# Designing a minibinder against a Nif11 domain-containing protein

The target is a Nif11 domain-containing protein from Desulfobacter.

Target sequence: MTIQNAINFIRQAQHDNDFRSKLVKADTSQIRQEILDQNDLIFTPEEFEEAYSLTLFKCQHQENADALMAFRMWWIMLYRSPDSGVTSP

Starting binder sequence: SKAFKKAILSAILAAMASLTNPEERSMTGLEALAILNLADKAVKKDPELRRAVAKIFGMSPDDVDALIRIAKRNAESLLEKEIKRILGQ

A model of the two together, with the target as the first chain:
Amino acid sequence: MTIQNAINFIRQAQHDNDFRSKLVKADTSQIRQEILDQNDLIFTPEEFEEAYSLTLFKCQHQENADALMAFRMWWIMLYRSPDSGVTSP
Amino acid sequence: SKAFKKAILSAILAAMASLTNPEERSMTGLEALAILNLADKAVKKDPELRRAVAKIFGMSPDDVDALIRIAKRNAESLLEKEIKRILGQ
Repeated sequence: MTIQNAINFIRQAQHDNDFRSKLVKADTSQIRQEILDQNDLIFTPEEFEEAYSLTLFKCQHQENADALMAFRMWWIMLYRSPDSGVTSP
Repeated sequence: SKAFKKAILSAILAAMASLTNPEERSMTGLEALAILNLADKAVKKDPELRRAVAKIFGMSPDDVDALIRIAKRNAESLLEKEIKRILGQ
């Protein structure tokens, strides 16, 4: 687990539609973590936020910063999403 | 038409930002869900709007429906928690 893995995740997910689609279609957070593990992209939420901040700091154009902010919202909603196949009491 | 699309895009972003920022939440789960239901219908009828949403979030237009569905799940989970807190809890 590293901040570099989170940086690599941001770069890959911004350019790889199939990778994003796999993450969205995963029914559970455990399956999403397995997808990340298979790609050597294991990171914590804290490491993601730091990677996001570093990436945002490097942005020289507002349009790129706006896109990155939208990407962060997408990821947070996805990783917090309730498991679709699990019934809660 | 341009103003309408911009308003819908702004509403979608506001709903998703509210869902991802619990400390700066600007709307209830019910309000977010209403916006997301309208967005779902709008992107089905307007391919330019669908592409605009996809561009902001850096995804394929084909994944916009899944994005909205995940956001709706987040809004529903929030609404359920809000109702439980009111009812006891």

All structures and binding outcomes here are computed predictions, and none has been measured.

## Helix 1 and the contacts around the target's Met73

The binder's Thr20, in helix 1, rests against the target's Met73, Ile76 and Met77. Does T20F improve recognition of the target? No, predicted recognition is far worse than for the starting design, the current parent. The mutant has no reliable docked position, perhaps because the rigid ring is too bulky here.

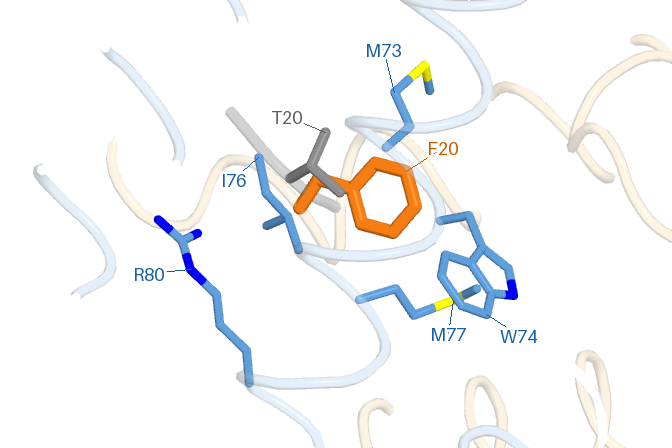
T20F near the target's Met73, Ile76 and Met77, with the old side chain gray, the new one orange and target residues blue. Here and below, any dashes link polar atoms that lie close in one sampled model; the text goes by what most predictions agree on, which may be fewer bonds.

The binder's Ala17 grazes the target's Met73, and its Ala71 grazes Met77. Is binding better after A17V/A71K? It is predicted to be much worse, and the complex cannot be placed with confidence. Either larger side chain could crowd the interface.

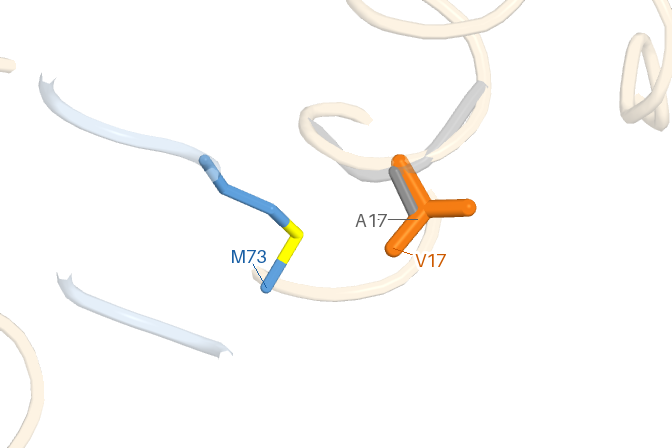
A17V beside the target's Met73, with the mutant laid onto the parent's pose.

What is the binding outcome of T20V, at the threonine lying against the target's Met73, Ile76 and Met77? A predicted improvement, and this mutant becomes the parent. Val20 keeps Met73 and Ile76, while the binder's Ala71 now meets Met77. Valine has threonine's shape with a methyl in place of the hydroxyl, which probably suits this greasy patch.

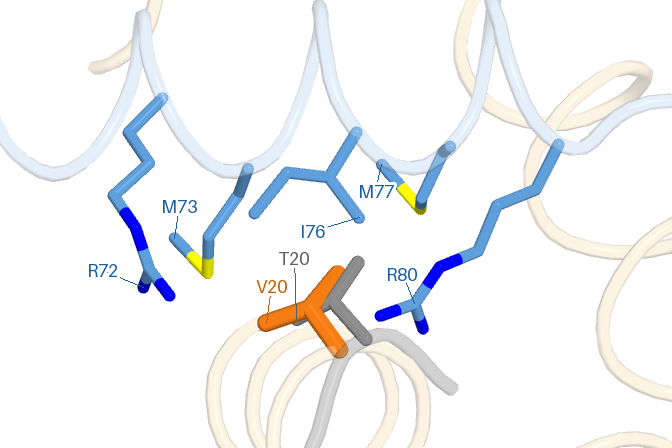
T20V among the target's Met73, Ile76, Met77 and Arg80.

The binder's Val20 now sits against the target's Met73 and Ile76. Would V20L disrupt binding? Yes, predicted binding falls sharply, with no dependable pose. Leucine is also hydrophobic, so its longer shape may be what this parent fails to accommodate.

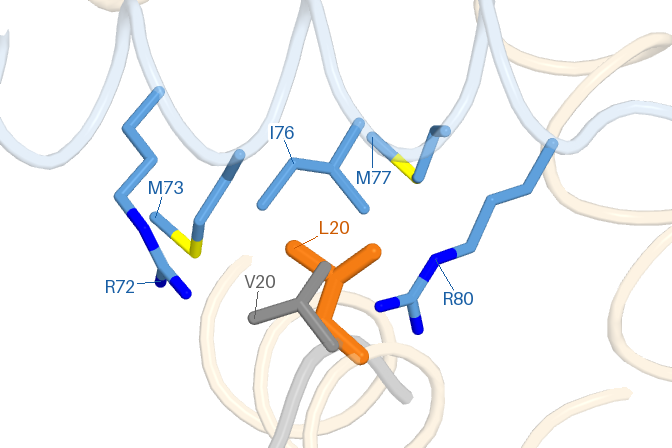
V20L near the target's Met73, Ile76 and Met77.

The binder's Phe57, in helix 3, covers the target's Ala70, Met73 and Trp74, while Ala17 brushes Met73. What is the expected outcome of A17V/F57L? Greatly diminished binding, and no trustworthy complex emerges. Both mutants containing A17V fare badly, but neither isolates it.

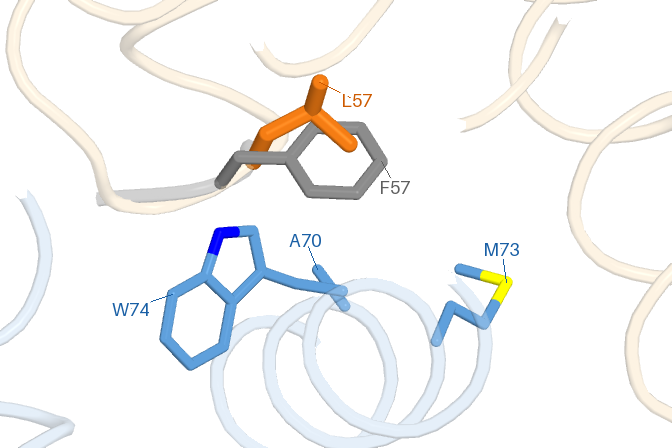
F57L beside the target's Ala70, Met73 and Trp74.

V20Q puts a polar side chain where the binder's valine meets the target's Met73 and Ile76. Is this mutant worse at binding than the parent? Yes, it is predicted to be worse. Gln20 keeps these neighbors and adds a backbone hydrogen bond to the target's Arg80, but the binder's Ala71 loses Met77. Setting an amide against nonpolar residues probably carries a cost.

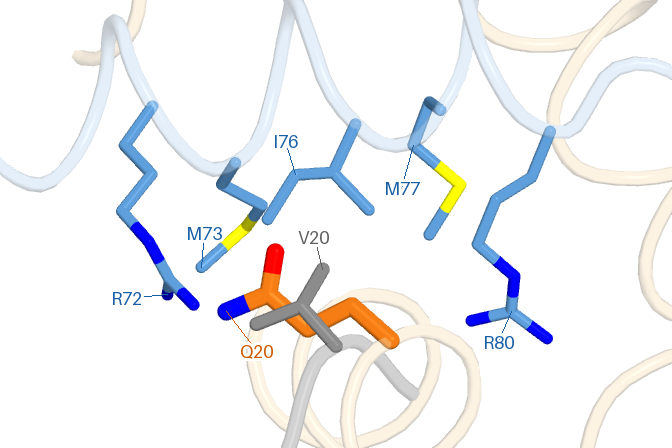
V20Q near the target's Met73, Ile76 and Arg80.

## Around the target's Trp74 and Met77

The binder's Asn74, in helix 4, touches the target's Met77 and hydrogen-bonds to its backbone. Does N74Q improve recognition? No, modelled recognition is far worse, and the docking is uncertain. The extra methylene may carry the amide past its partner.

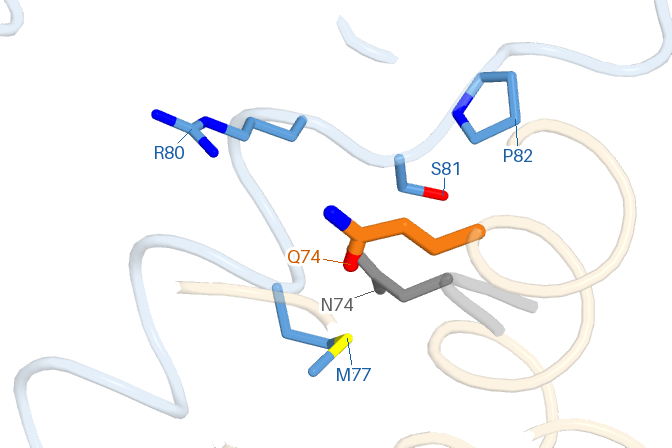
N74Q near the target's Met77, Arg80 and Ser81.

The binder's Phe57 lies on the target's Ala70, Met73 and Trp74, and Leu67 skims Trp74 and Met77. Is binding better after F57W/L67I? No, the prediction is much worse. Trp57 hydrogen-bonds to the backbone of the target's Ala70 but gives up Met73, and Ile67 makes no lasting contact. Either loss of packing could outweigh the new bond.

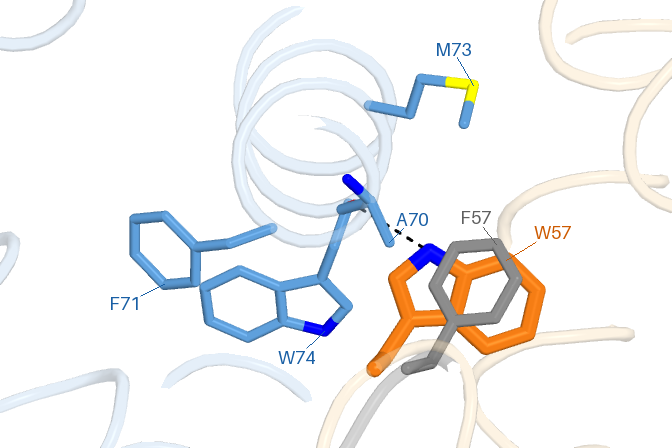
F57W beside the target's Ala70, Met73 and Trp74.

The binder's Ala17 lightly touches the target's Met73, and Val20 contacts Met73 and Ile76. What is the binding outcome of A17K/V20L? A large predicted reduction, without a credible pose. V20L alone does the same in this parent, so little can be learned about the lysine.

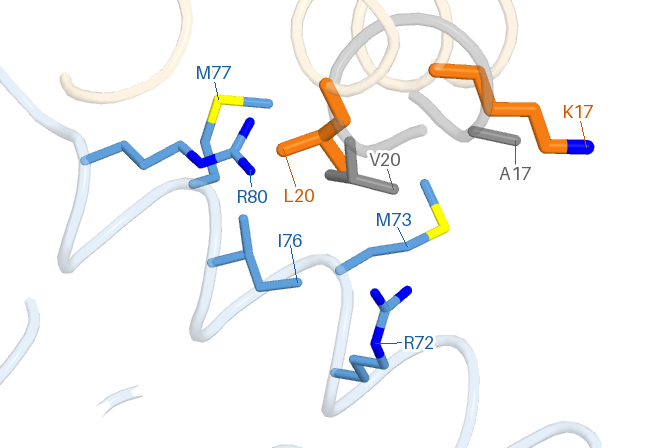
V20L and A17K near the target's Met73, Ile76 and Met77.

## The loop and helix 4

Neither Ser60, in a binder loop, nor Asp65, early in helix 4, touches the target consistently. Would S60D/D65P disrupt binding? No, it is predicted to enhance binding, and both edits enter the parent. Asp60 only grazes the target's Asn17, and Pro65 stays clear. Elsewhere, the binder's Asp63 gains a hydrogen bond to the target's Ser21 and Leu67 settles against Trp74, although Ala71 and Asn74 lose packing with Met77. The pair may steady the start of helix 4, but neither edit can be credited alone.

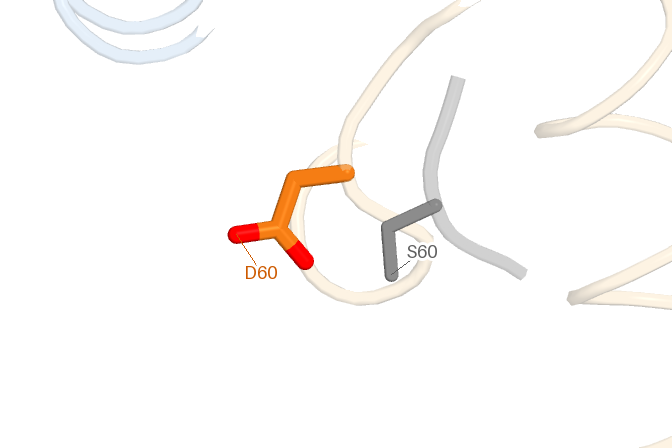
S60D, with no target residue close enough to be drawn.

The binder's Phe57 covers the target's Ala70, Met73 and Trp74, with a backbone hydrogen bond to Arg20, and Leu67 leans on Trp74. What is the expected outcome of F57E/L67F? Probably diminished binding. Phe67 reaches the target's Trp74, Met77 and Leu78, but Glu57 hardly engages the patch the ring covered. Putting a charge on that nonpolar surface may cost more than Phe67 adds.

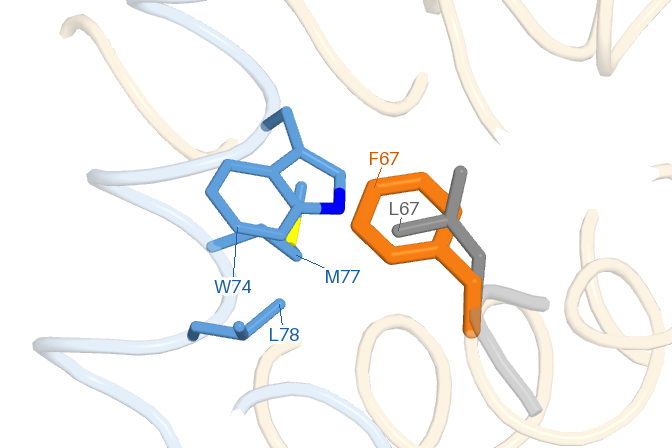
L67F near the target's Trp74, Met77 and Leu78.

The binder's Asn74 still hydrogen-bonds to the backbone of the target's Met77. Is the N74E mutant worse than the parent? Yes, predicted binding is far worse. Glu74 touches Met77 and forms a salt bridge with the target's Arg80, but a carboxylate cannot donate the original hydrogen bond. The binder's Phe57 also loses the target's Trp74, and Ile70 loses Val24, so the salt bridge seems a poor trade.

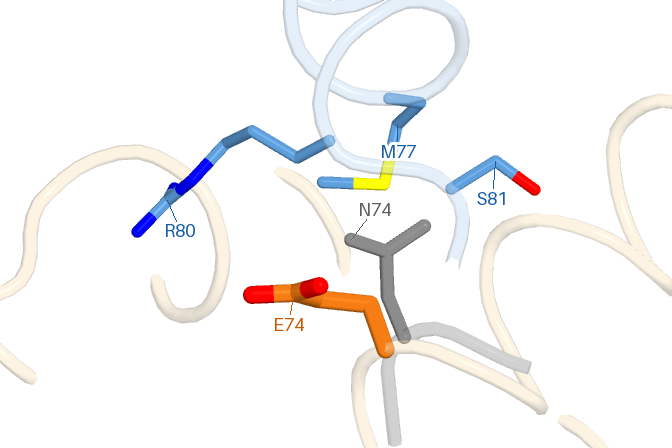
N74E beside the target's Met77, Arg80 and Ser81.

The binder's Leu19 brushes the target's Arg80, and Met59, in the loop, lies loosely by Asn17, Arg20, Val24 and Trp74. Does L19Y/M59I improve recognition? No, computed recognition is much worse, with no convincing placement. Such light contacts do not explain the result.

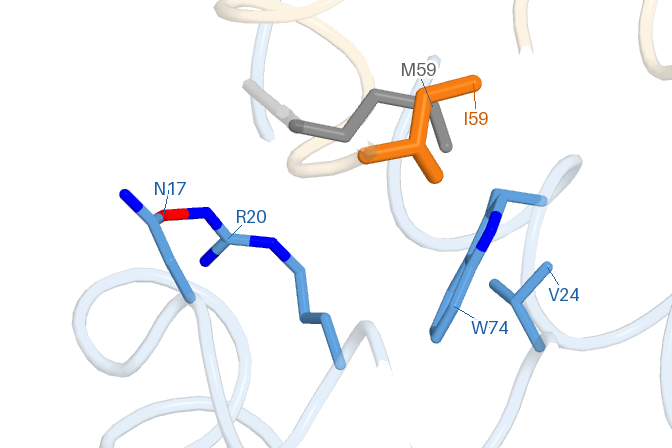
M59I near the target's Asn17, Arg20, Val24 and Trp74.

The binder's Ile70 nestles among the target's Val24, Met77 and Leu78, while Met59 has those same loose contacts. Is binding better after M59T/I70M? No, it is predicted to be far worse. Thr59 remains peripheral, and Met70 keeps the target's Leu78 and gains Ser81 but leaves Val24 and Met77. Isoleucine may fill this site better, though the loop edit could also be responsible.

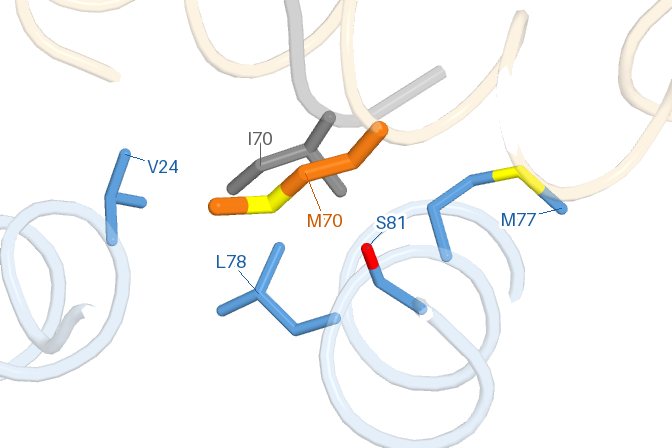
I70M among the target's Val24, Met77, Leu78 and Ser81.

## The flanks of the hydrophobic patch

In the present parent, the binder's Val20 contacts the target's Met73 and Ile76 and makes a backbone hydrogen bond to Arg80. What is the outcome of V20L here? No meaningful shift in predicted binding, so valine stays. Leu20 adds the target's Met77 but lacks the hydrogen bond. The same edit was very damaging before S60D/D65P, which suggests that tolerance for size depends on the rest of the binder.

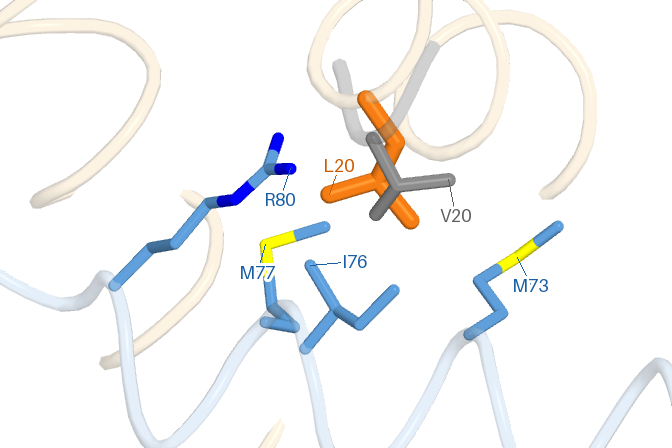
V20L beside the target's Met73, Ile76, Met77 and Arg80.

The binder's Ala66, in helix 4, just reaches the target's Val24. Would A66D disrupt binding? No, predicted binding improves, and the edit is carried forward. Asp66 sits against Val24 and forms a salt bridge with the target's Lys25, as the binder's Asp63 now does too. Complementary charge at the rim probably explains the gain.

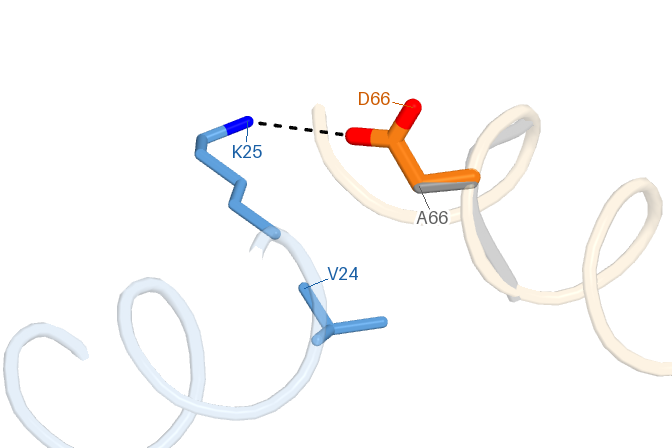
A66D beside the target's Val24 and Lys25.

The binder's Phe57 now rests on the target's Ala70 and Met73, with its backbone bonded to Arg20. What is the expected outcome of F57M? Probably unchanged binding, and the parent keeps phenylalanine. Met57 preserves these contacts and adds the target's Trp74, suggesting that a flexible nonpolar chain can stand in for the ring.

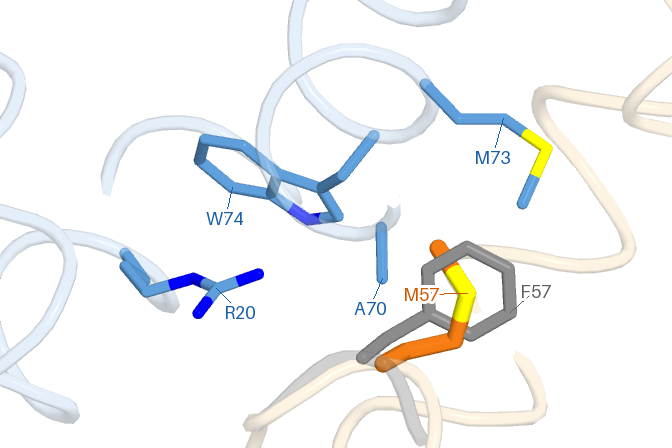
F57M near the target's Arg20, Ala70, Met73 and Trp74.

The binder's Leu67 presses against the target's Trp74. Is the L67M mutant worse than the parent? Yes, it is predicted to be far worse, and no reliable complex forms in the model. Leucine's particular shape may matter here, since hydrophobicity alone does not suffice.

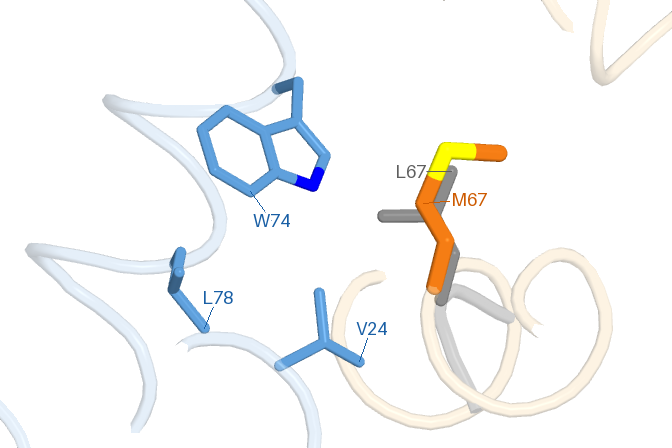
L67M near the target's Val24, Trp74 and Leu78.

The binder's Ile68 has no consistent target contact, while Asn74 touches the target's Met77 and hydrogen-bonds to its backbone. Does I68V/N74L improve recognition? Yes, predicted recognition improves, and both edits are kept. Val68 stays off the interface, whereas Leu74 lies against the target's Met77, Arg80 and Ser81. The binder's Phe57 gains the target's Trp74 and Met77, and Leu67 gains Met77. Nonpolar packing may more than repay the lost hydrogen bond, which the polar glutamine and glutamate seem unable to do, but the effect of N74L is not isolated.

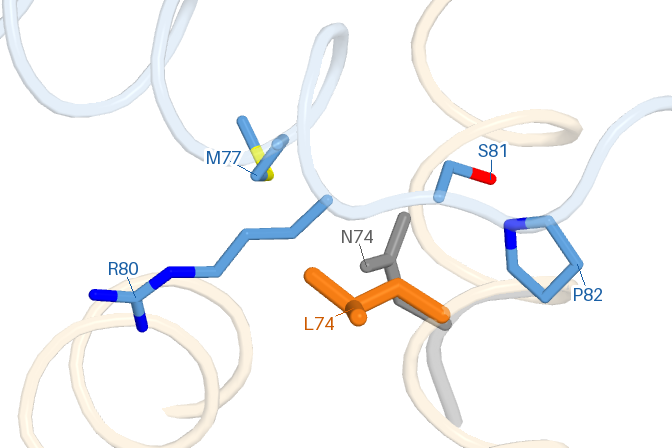
N74L beside the target's Met77, Arg80, Ser81 and Pro82.

## The whole interface

The best design carries T20V/S60D/D65P/A66D/I68V/N74L. It is predicted to bind far better than the starting design, and its interface is modelled with confidence.

Final binder sequence: SKAFKKAILSAILAAMASLVNPEERSMTGLEALAILNLADKAVKKDPELRRAVAKIFGMDPDDVPDLVRIAKRLAESLLEKEIKRILGQ

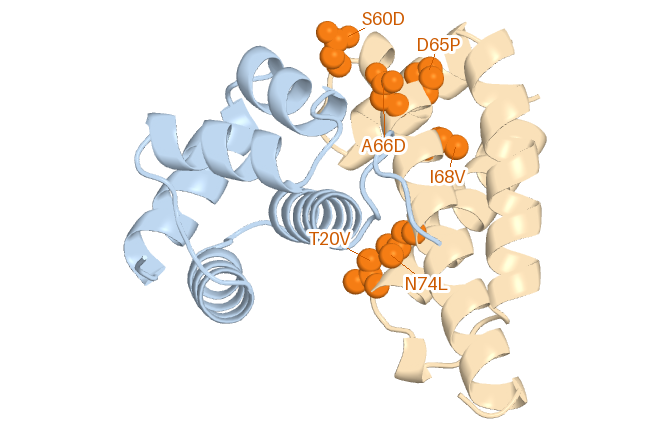
The final complex, with the target pale blue, the binder pale orange and side chains that differ from the start shown as orange spheres.

The predictions favor nonpolar coverage of the target's Met73, Trp74, Ile76, Met77 and Leu78, supplied by the binder's Met16, Ala17, Val20, Phe57, Leu67, Ile70 and Leu74. Binder position 20 does best with compact valine, and tolerates leucine in only one of the backgrounds tried. Position 57 accepts phenylalanine or methionine. Leucine at 67 and isoleucine at 70 are the safest choices, and leucine at 74 is favored together with Val68.

At the rim, the predictions favor the binder's Asp63 and Asp66 facing the target's Lys25, with Asp60 and Pro65 as a pair around the start of helix 4. In the final model, binder residues 57 and 58 also make backbone hydrogen bonds to the target's Arg20, and the binder's Arg73 and Ser77 meet the target's loop at Pro82.

The predictions disfavor phenylalanine or glutamine at binder position 20, methionine at 67, and glutamine or glutamate at 74. Enlarging Ala17, replacing Met59 and charging position 57 also look risky, though these were tried only in pairs. A new hydrogen bond or salt bridge is not expected to help when it comes at the expense of the central packing.